# Fitting a nanobody to the strands of a cuticle protein

A surface built from β-strands poses a mixed chemical problem. Its oily side chains need covering, while its charges and backbone groups need partners if they are to give up water. The target here is the chitin-binding R&R domain of larval/pupal rigid cuticle protein 66 from Hyalophora cecropia, and the binder is a 125-residue nanobody. All structures and binding changes described are computational predictions, not experimental observations.

Target sequence: SDFSSFSYGVADPSTGDFKSQIESRLGDNVQGQYSLLESDGTQRTVDYAAGSEGFNAVVRKDPALIAAAPYIT

Starting nanobody: AVQLQASGGGFVQPGGSLRLSCAASGFTSSIEAMGWFRQAPGKEREFVSAIILLISLAYYADSVKGRFTISRDNSKNTVYLQMNSLRAEDTATYYCAATTEVSSKLGDVDDYDYWGQGTQVTVSS

Structure prediction before any mutation:
Amino acid sequence: SDFSSFSYGVADPSTGDFKSQIESRLGDNVQGQYSLLESDGTQRTVDYAAGSEGFNAVVRKDPALIAAAPYIT
Amino acid sequence: AVQLQASGGGFVQPGGSLRLSCAASGFTSSIEAMGWFRQAPGKEREFVSAIILLISLAYYADSVKGRFTISRDNSKNTVYLQMNSLRAEDTATYYCAATTEVSSKLGDVDDYDYWGQGTQVTVSS
Repeated sequence: SDFSSFSYGVADPSTGDFKSQIESRLGDNVQGQYSLLESDGTQRTVDYAAGSEGFNAVVRKDPALIAAAPYIT
Repeated sequence: AVQLQASGGGFVQPGGSLRLSCAASGFTSSIEAMGWFRQAPGKEREFVSAIILLISLAYYADSVKGRFTISRDNSKNTVYLQMNSLRAEDTATYYCAATTEVSSKLGDVDDYDYWGQGTQVTVSS
């Protein structure tokens, strides 16, 4: 197939390491997203693409969200 | 004090190999990406390679692709540049660079906030 993908996450309270990544490949082009919990309590998300045109990213920072809000039934 | 310490430069014959190291210390935030640039006399500093540490995604300039390999150690704040099949045109001062926040591109000098002292690589003709 021309398409493949993977994902993973790390949640390590002993080191404070909380991160995730999802990535897909179509031919020679890779695109994906990774996120990490910063030391200031924000979550930074990077959407990236890499291929023959080089590496490009779009970066977003959000306040870290506590596990699902009470509005989940 | 924030430091990037590059080492491993030297004199080598054409076709030879060298391995550069860059150790980062003094950072209060996690380093997100590290890279290598080089500057030959009379030329502008040019991009060689970079790695996004969290995802181990390596990126290379076309001129070194297939000959150079960037890697990291388990400590996440040290990177290496394995340089194989060296040529006279690889002669330059090699600089290590780092950023704590990846920008939209990693191939420009302006994408990196921290710089080390250079290490000289000389490939004799």

Numbering runs sequentially along each chain and follows no antibody scheme. All mutations lie in the nanobody's binding loops, CDR1, CDR2 and CDR3, and each candidate is built on the best design so far.

## Candidate 1: E32F, Y59N, S104W, K105S

These mutations add aromatic rings to CDR1 and CDR3, take one from CDR2 and remove two charges. The starting nanobody cannot be placed reliably on the target, so the old residues have no known partners.

Predicted affinity for the target worsens. The candidate's placement is also uncertain, leaving no contacts to explain the loss, and the starting design stays.

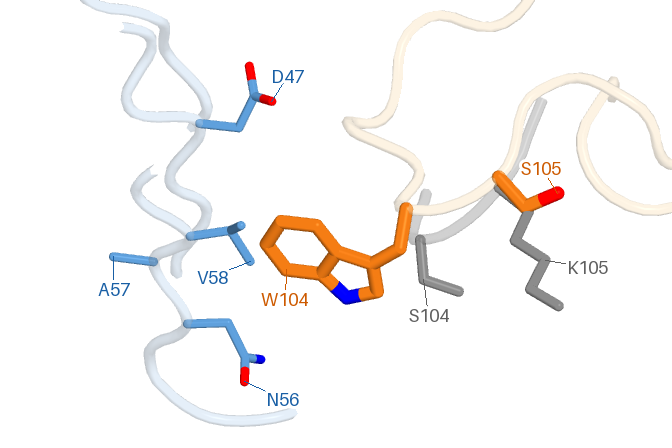
S104W and K105S near target Asp47, Asn56, Ala57 and Val58, with the old binder laid onto the new pose, old side chains gray, new ones orange and target residues blue. These views use one predicted model apiece and draw its polar contacts as dashes; some don't hold up in repeat predictions, and the text doesn't count them.

## Candidate 2: I52L, L57F

In CDR2, Ile52 becomes its isomer leucine and Leu57 becomes aromatic. Neither has assignable contacts beforehand.

Against the starting design, this pair likely ties on predicted binding. No dependable binding geometry emerges, and the pair is set aside.

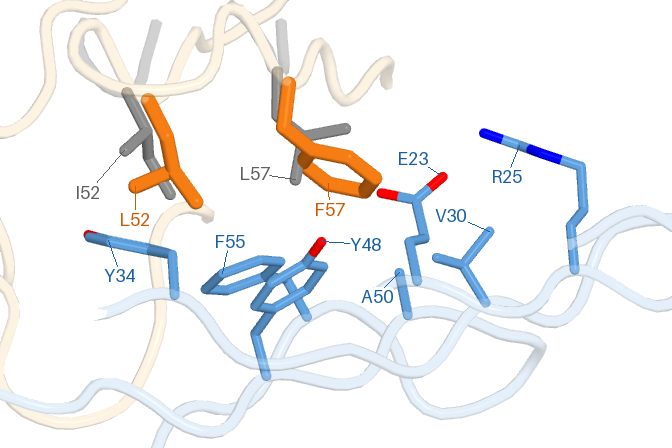
L57F and I52L with target residues including Val30, Tyr34, Tyr48 and Phe55.

## Candidate 3: S104L, K105V

Two polar CDR3 residues, both without known partners, become hydrophobic.

With this variant, interaction with the target is predicted to be disfavored. The complex remains too uncertain to suggest why, and the starting design is kept.

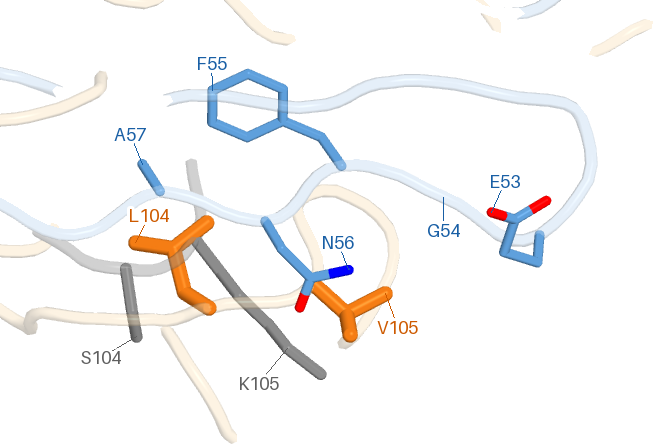
S104L and K105V beside the target stretch from Glu53 to Ala57.

## Candidate 4: E32D, L57F, S103A, K105N

Here the binder's Glu32 shortens, Leu57 becomes aromatic, Ser103 loses its hydroxyl and Lys105 becomes a neutral amide. Their earlier contacts are undefined.

This set tends to improve modelled binding and becomes the best design so far. The nanobody now has a credible position, with Phe57 resting against target Val30, Tyr48 and Phe55. The other contacts are faint: Asp32 with target Tyr34, Ala103 with target Phe55 and Ala57, and Asn105 with target Phe55. A phenyl ring plausibly suits this hydrophobic patch, but L57F also appears in the tied candidate 2, so it cannot take sole credit.

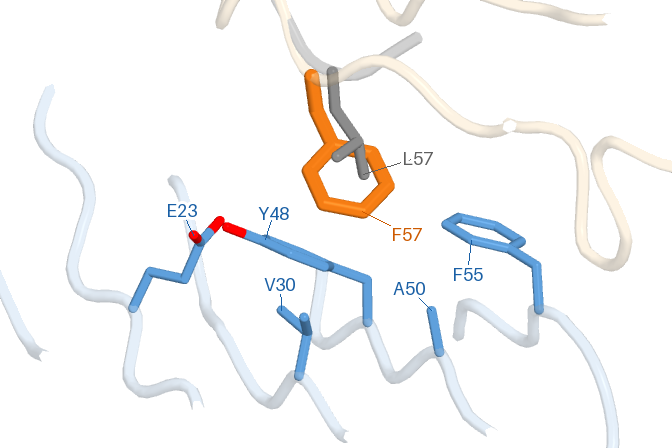
L57F among target Glu23, Val30, Tyr48, Ala50 and Phe55.

## Candidate 5: S30I, L54E, E101D, D110S

Binder Leu54 lies against target Tyr34 and Leu36, whereas Ser30, Glu101 and Asp110 have no lasting contact with the target.

Predicted affinity is maintained, and the mutations are not adopted. Glu54 keeps the leucine's neighbors and adds a salt bridge to target Lys19. Ile30 meets target Glu38, and Asp101 grazes target Val59. Elsewhere some packing is gained, but binder Val102 leaves target Val46 and Val59, and binder Tyr59 loses a hydrogen bond. Gains and losses may cancel.

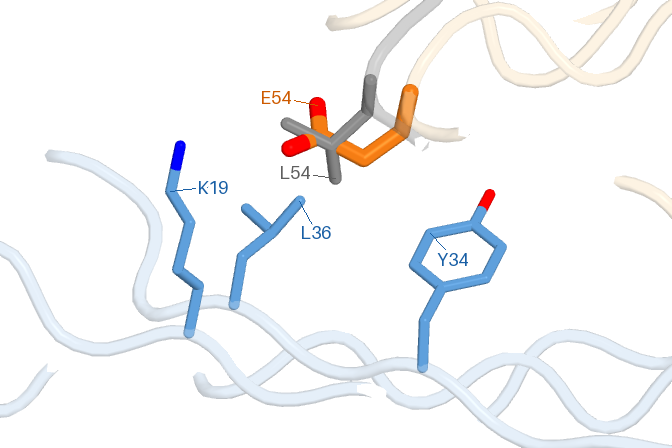
L54E beside target Lys19, Tyr34 and Leu36.

## Candidate 6: I52L, L54E, T99V, D108Y

Before mutation, Ile52 touches target Phe55, and Leu54 touches target Tyr34 and Leu36. Thr99 and Asp108 in CDR3 have no regular partners on the target.

Against the best design so far, this candidate likely wins on predicted binding by a wide margin, and all four mutations carry forward. Leu52 spans target Tyr34, Tyr48 and Phe55, while Glu54 preserves the old packing. Binder Ala50 now reaches target Phe55, Phe57 reaches target Ala50, and Tyr59 moves its hydrogen bond from the target backbone at Phe55 to Gly51.

Leucine branches farther from the backbone than isoleucine, which may fit the aromatic cluster better. Yet I52L and L54E have each appeared in a tie, and Val99 and Tyr108, still without steady contacts, could shape CDR3 indirectly. The gain belongs to the set.

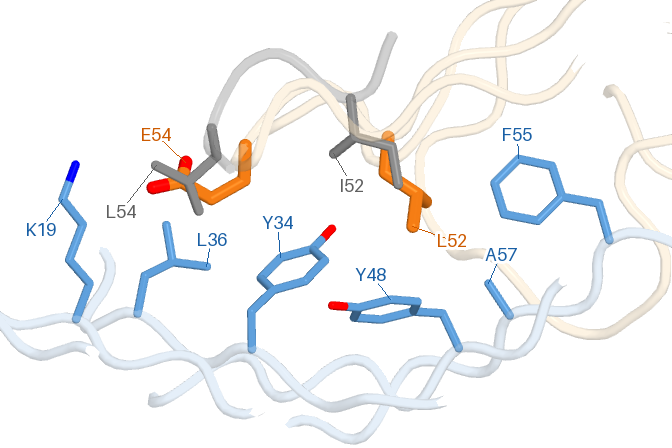
L54E and I52L with target Lys19, Tyr34, Leu36, Tyr48, Phe55 and Ala57.

## Candidate 7: D32E, F57L, E101D, A103S

Asp32 now forms a salt bridge with target Arg44, and Glu101 forms one with target Lys61 while touching Val59. Phe57 covers target Val30, Tyr48, Ala50 and Phe55, and Ala103 bonds backbone to backbone with target Ala57.

Under these mutations, interaction is expected to be disfavored, so candidate 6 stays. Both acids keep their salt bridges, and Glu32 adds contacts. However, Leu57 no longer reaches target Val30 or Ala50, Ser103 loses the backbone bond, and binder Thr100 and Val102 shed contacts. Poorer hydrophobic coverage and a looser CDR3 could both contribute.

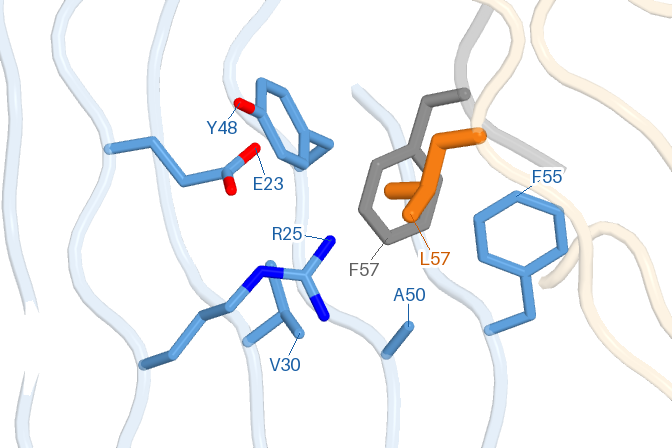
F57L with target residues including Val30, Tyr48, Ala50 and Phe55.

## Candidate 8: T100V, G107N

Binder Thr100 hydrogen bonds through its backbone to target Arg44, and Gly107 only brushes target Phe55.

The pair tends to leave computed binding alone and is not kept. Val100 makes the same backbone bond, which needs no threonine hydroxyl. Asn107 adds a hydrogen bond to the backbone of target Phe55, perhaps gaining little because it replaces bonds to water.

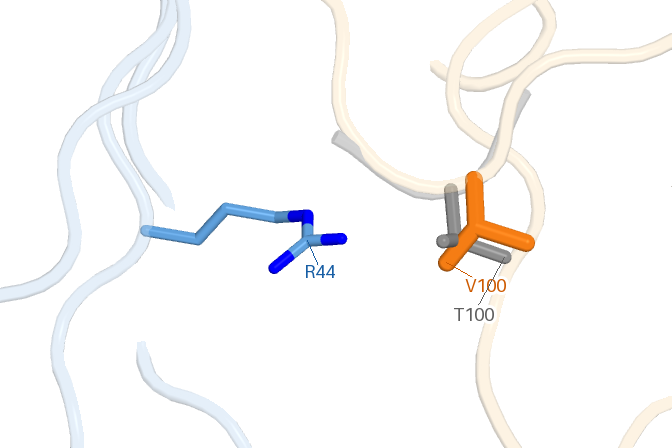
T100V beside target Arg44.

## Candidate 9: E54Y, I55F

Two adjacent CDR2 residues become aromatic. Beforehand, Glu54 sits against target Tyr34 and Leu36, and Ile55 against target Gln21, Tyr34 and Tyr48.

Predicted affinity worsens sharply, and candidate 6 remains. The nanobody no longer has a reliable placement. Two bulky rings may crowd the target's tyrosines, although their effects cannot be separated.

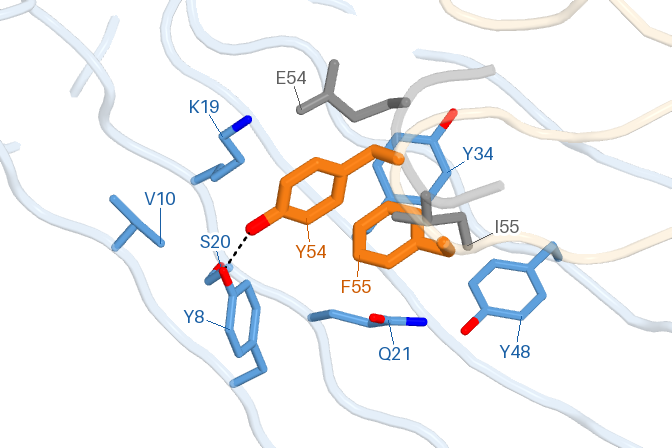
I55F and E54Y with target residues including Lys19, Gln21, Tyr34 and Tyr48.

## Candidate 10: D32E, E101D, N105R, V109P

Binder Asp32 and Glu101 pair with target Arg44 and Lys61, respectively. Asn105 leans on target Asn56, and Val109 has no consistent target partner.

Against the best design so far, the prediction is a likely tie, and candidate 6 is retained. Glu32 keeps its salt bridge, hydrogen bonds to target Tyr34 and touches target Val59. Asp101 loses the bridge to target Lys61, Arg105 only skims the surface, and Pro109 stays unengaged. With further contacts gained and lost elsewhere, the changes appear to offset one another.

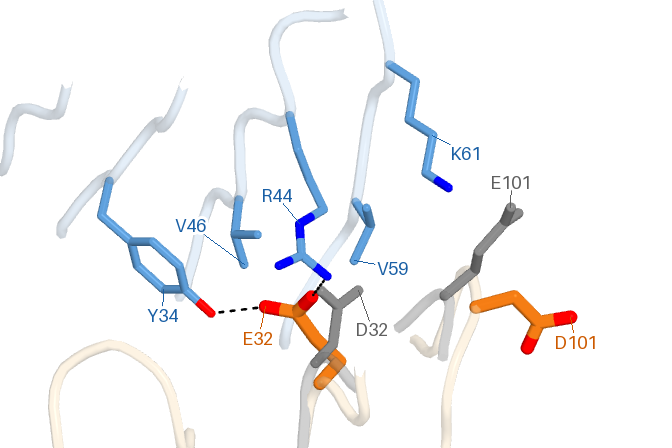
D32E and E101D with target Tyr34, Arg44, Val46, Val59 and Lys61.

## Candidate 11: L52W, E101Y, V102I, L106M

Leu52 occupies the target's aromatic cluster, and Glu101 pairs with target Lys61. Val102 nestles among target Val46, Ala57, Val58 and Val59. Binder Val102 and Leu106 also bond backbone to backbone with target Val59 and Phe55, respectively.

In this variant, interaction is predicted to be strongly disfavored, and the mutations are dropped. Trp52 adds contact with target Val46, but Tyr101 cannot form the salt bridge, Ile102 loses the valine's packing, and both of those backbone pairings disappear. The added bulk probably pushes CDR3 out of register with the target strand.

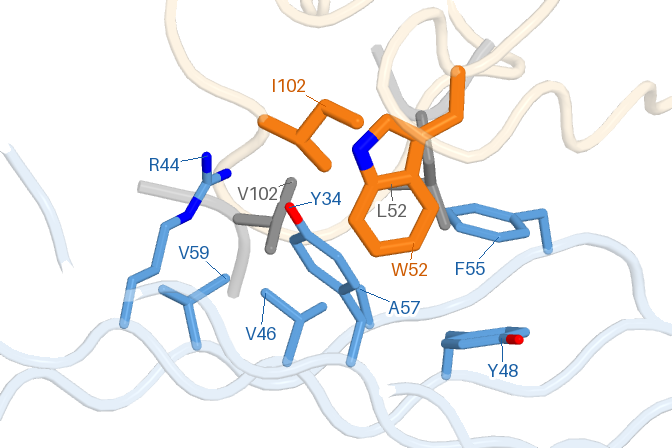
L52W and V102I with target residues including Tyr34, Arg44, Val46, Phe55 and Val59.

## Candidate 12: S30K, L52F, F57R, V102F

Binder Ser30 hydrogen bonds to target Glu38. Leu52 and Phe57 share target Tyr48 and Phe55, while Val102 holds the target strand around Val59.

This combination tends to weaken modelled binding greatly, leaving candidate 6 in place. No trustworthy complex remains to inspect. Plausible causes include a charge on the hydrophobic patch and rings where smaller aliphatic side chains fit.

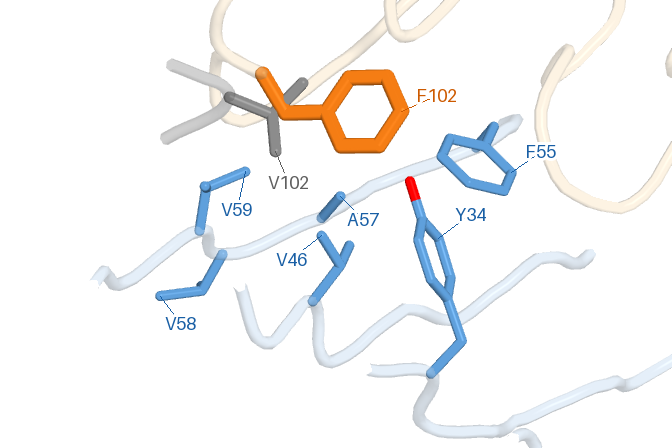
V102F among target Tyr34, Val46, Phe55, Ala57, Val58 and Val59.

## Candidate 13: E101D, S104G

Glu101 touches target Val59 and pairs with target Lys61. Ser104 shares a backbone hydrogen bond with target Ala57.

Predicted affinity improves, making this the best design so far. Asp101 bridges both target Arg44 and Lys61 while still touching Val59. Gly104 keeps the backbone bond, and binder Asn105 gains one to target Asn56.

E101D produces neither this double bridge nor a gain in candidates 5, 7 and 10, so context seems to matter. Glycine's flexibility may let the loop settle with the shorter acid between the two positive charges.

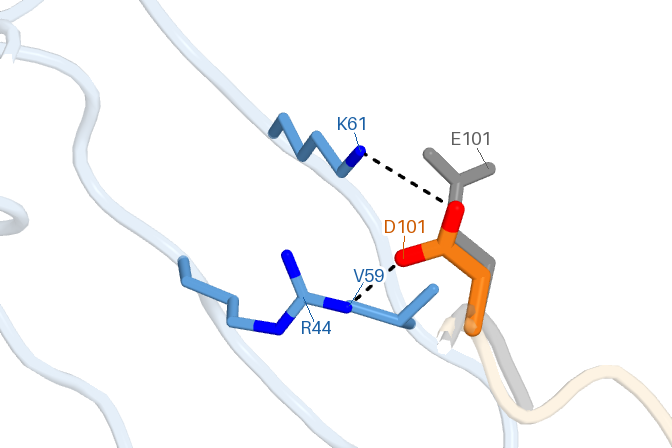
E101D with target Arg44, Val59 and Lys61.

## Candidate 14: T100V, D101E

Both of these binder residues engage target Arg44: Thr100 through its backbone, and Asp101 through a carboxylate that also pairs with target Lys61.

Against the best design so far, this pair likely loses on predicted binding, so candidate 13 stays. Val100 preserves the backbone bond, while Glu101 keeps target Lys61 but loses Arg44. Since T100V is tolerated in candidate 8, the longer acid is the likelier cause.

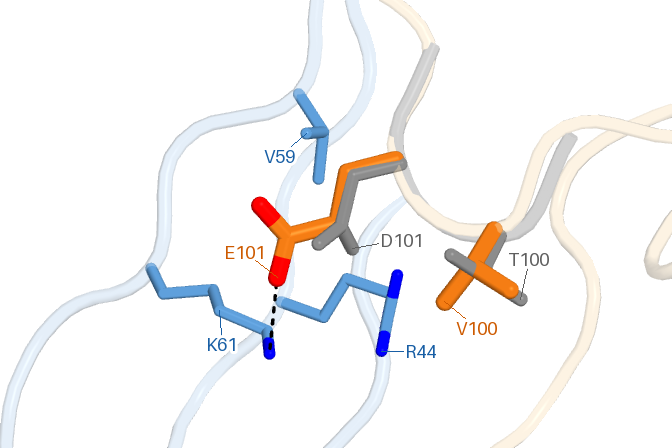
D101E and T100V with target Arg44, Val59 and Lys61.

## Candidate 15: L52W, V102Y

Large aromatics replace binder Leu52, which touches target Tyr48 and Phe55, and binder Val102, which fits against target Val46 and Ala57 through Val59.

With these mutations, interaction is expected to be heavily disfavored, and neither is kept. The binding geometry becomes uncertain. As in candidates 11 and 12, enlarging both positions accompanies a large loss. Space seems limited, though either position could be responsible.

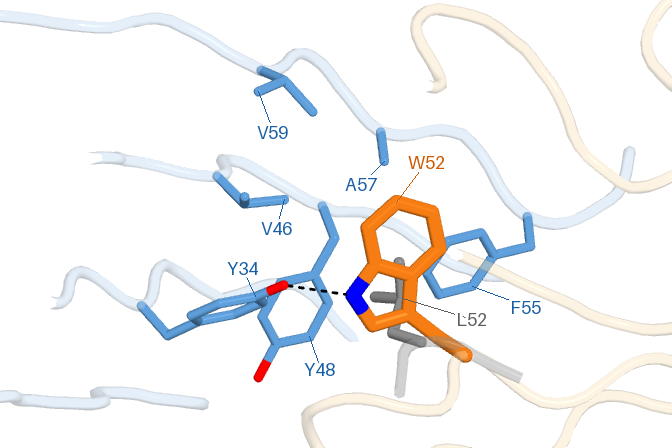
L52W among target Tyr34, Val46, Tyr48, Phe55, Ala57 and Val59.

## Candidate 16: F57L, A103S, N105D, V109A

Phe57 covers the target's hydrophobic patch, while the backbones of Ala103 and Asn105 bond to target Ala57 and Asn56, respectively. Val109 has no stable target contact.

The set tends to worsen computed binding and is discarded. Leu57 again loses target Val30 and Ala50. Ser103 keeps its backbone bond, Asp105 trades target Asn56 for a hydrogen bond to the backbone of target Phe55, and Ala109 remains unengaged. The missing ring is a reasonable suspect, but A103S accompanies F57L both here and in candidate 7.

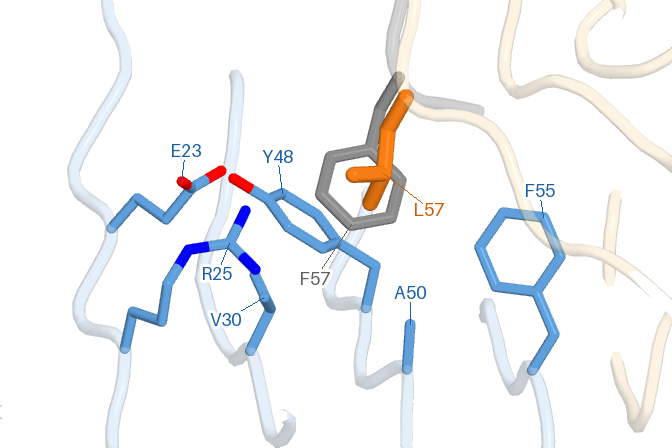
F57L beside target Glu23, Arg25, Val30, Tyr48, Ala50 and Phe55.

## The resulting design

Candidate 13 is the best overall, with a confidently modelled interface and far better predicted binding than the start. It carries E32D, I52L, L54E, L57F, T99V, E101D, S103A, S104G, K105N and D108Y.

Final nanobody: AVQLQASGGGFVQPGGSLRLSCAASGFTSSIDAMGWFRQAPGKEREFVSAILLEISFAYYADSVKGRFTISRDNSKNTVYLQMNSLRAEDTATYYCAAVTDVAGNLGYVDDYDYWGQGTQVTVSS

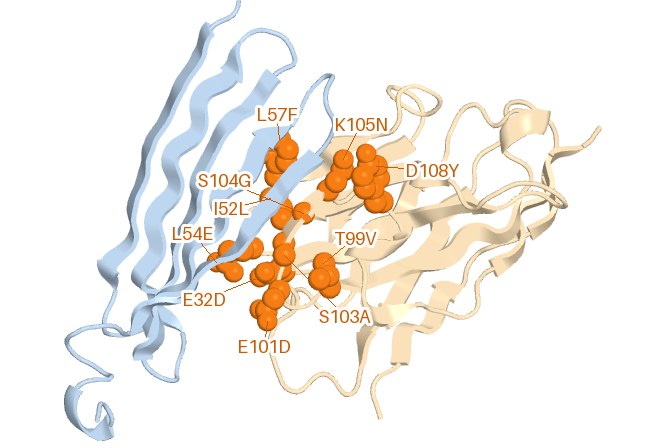
The whole final complex, with the target pale blue, the binder pale orange and side chains that differ from the start as orange spheres.

## What this target wants from a binder

The predictions favor a hydrophobic CDR2 fitted to target Tyr34, Tyr48 and Phe55. On the binder, that means medium aliphatic side chains at Leu52 and Ile55, with aromatic rings at Phe57 and Tyr59.

They also favor a CDR3 whose residues 102 to 106 run along target Phe55 to Val59, held by backbone hydrogen bonds. The binder's compact Val102, Ala103 and Gly104 suit this arrangement. Around these contacts, binder acids meet positive charges: Asp32 pairs with target Arg44, Glu54 with target Lys19, and Asp101 with target Arg44 and Lys61.

The changes to avoid, all inferred from combined mutations, are enlarging binder positions 52 and 102 together, putting rings at both 54 and 55, and giving up the ring at 57. Extra contacts alone do not ensure better predicted binding, and the favored designs keep CDR3 paired with the target strand.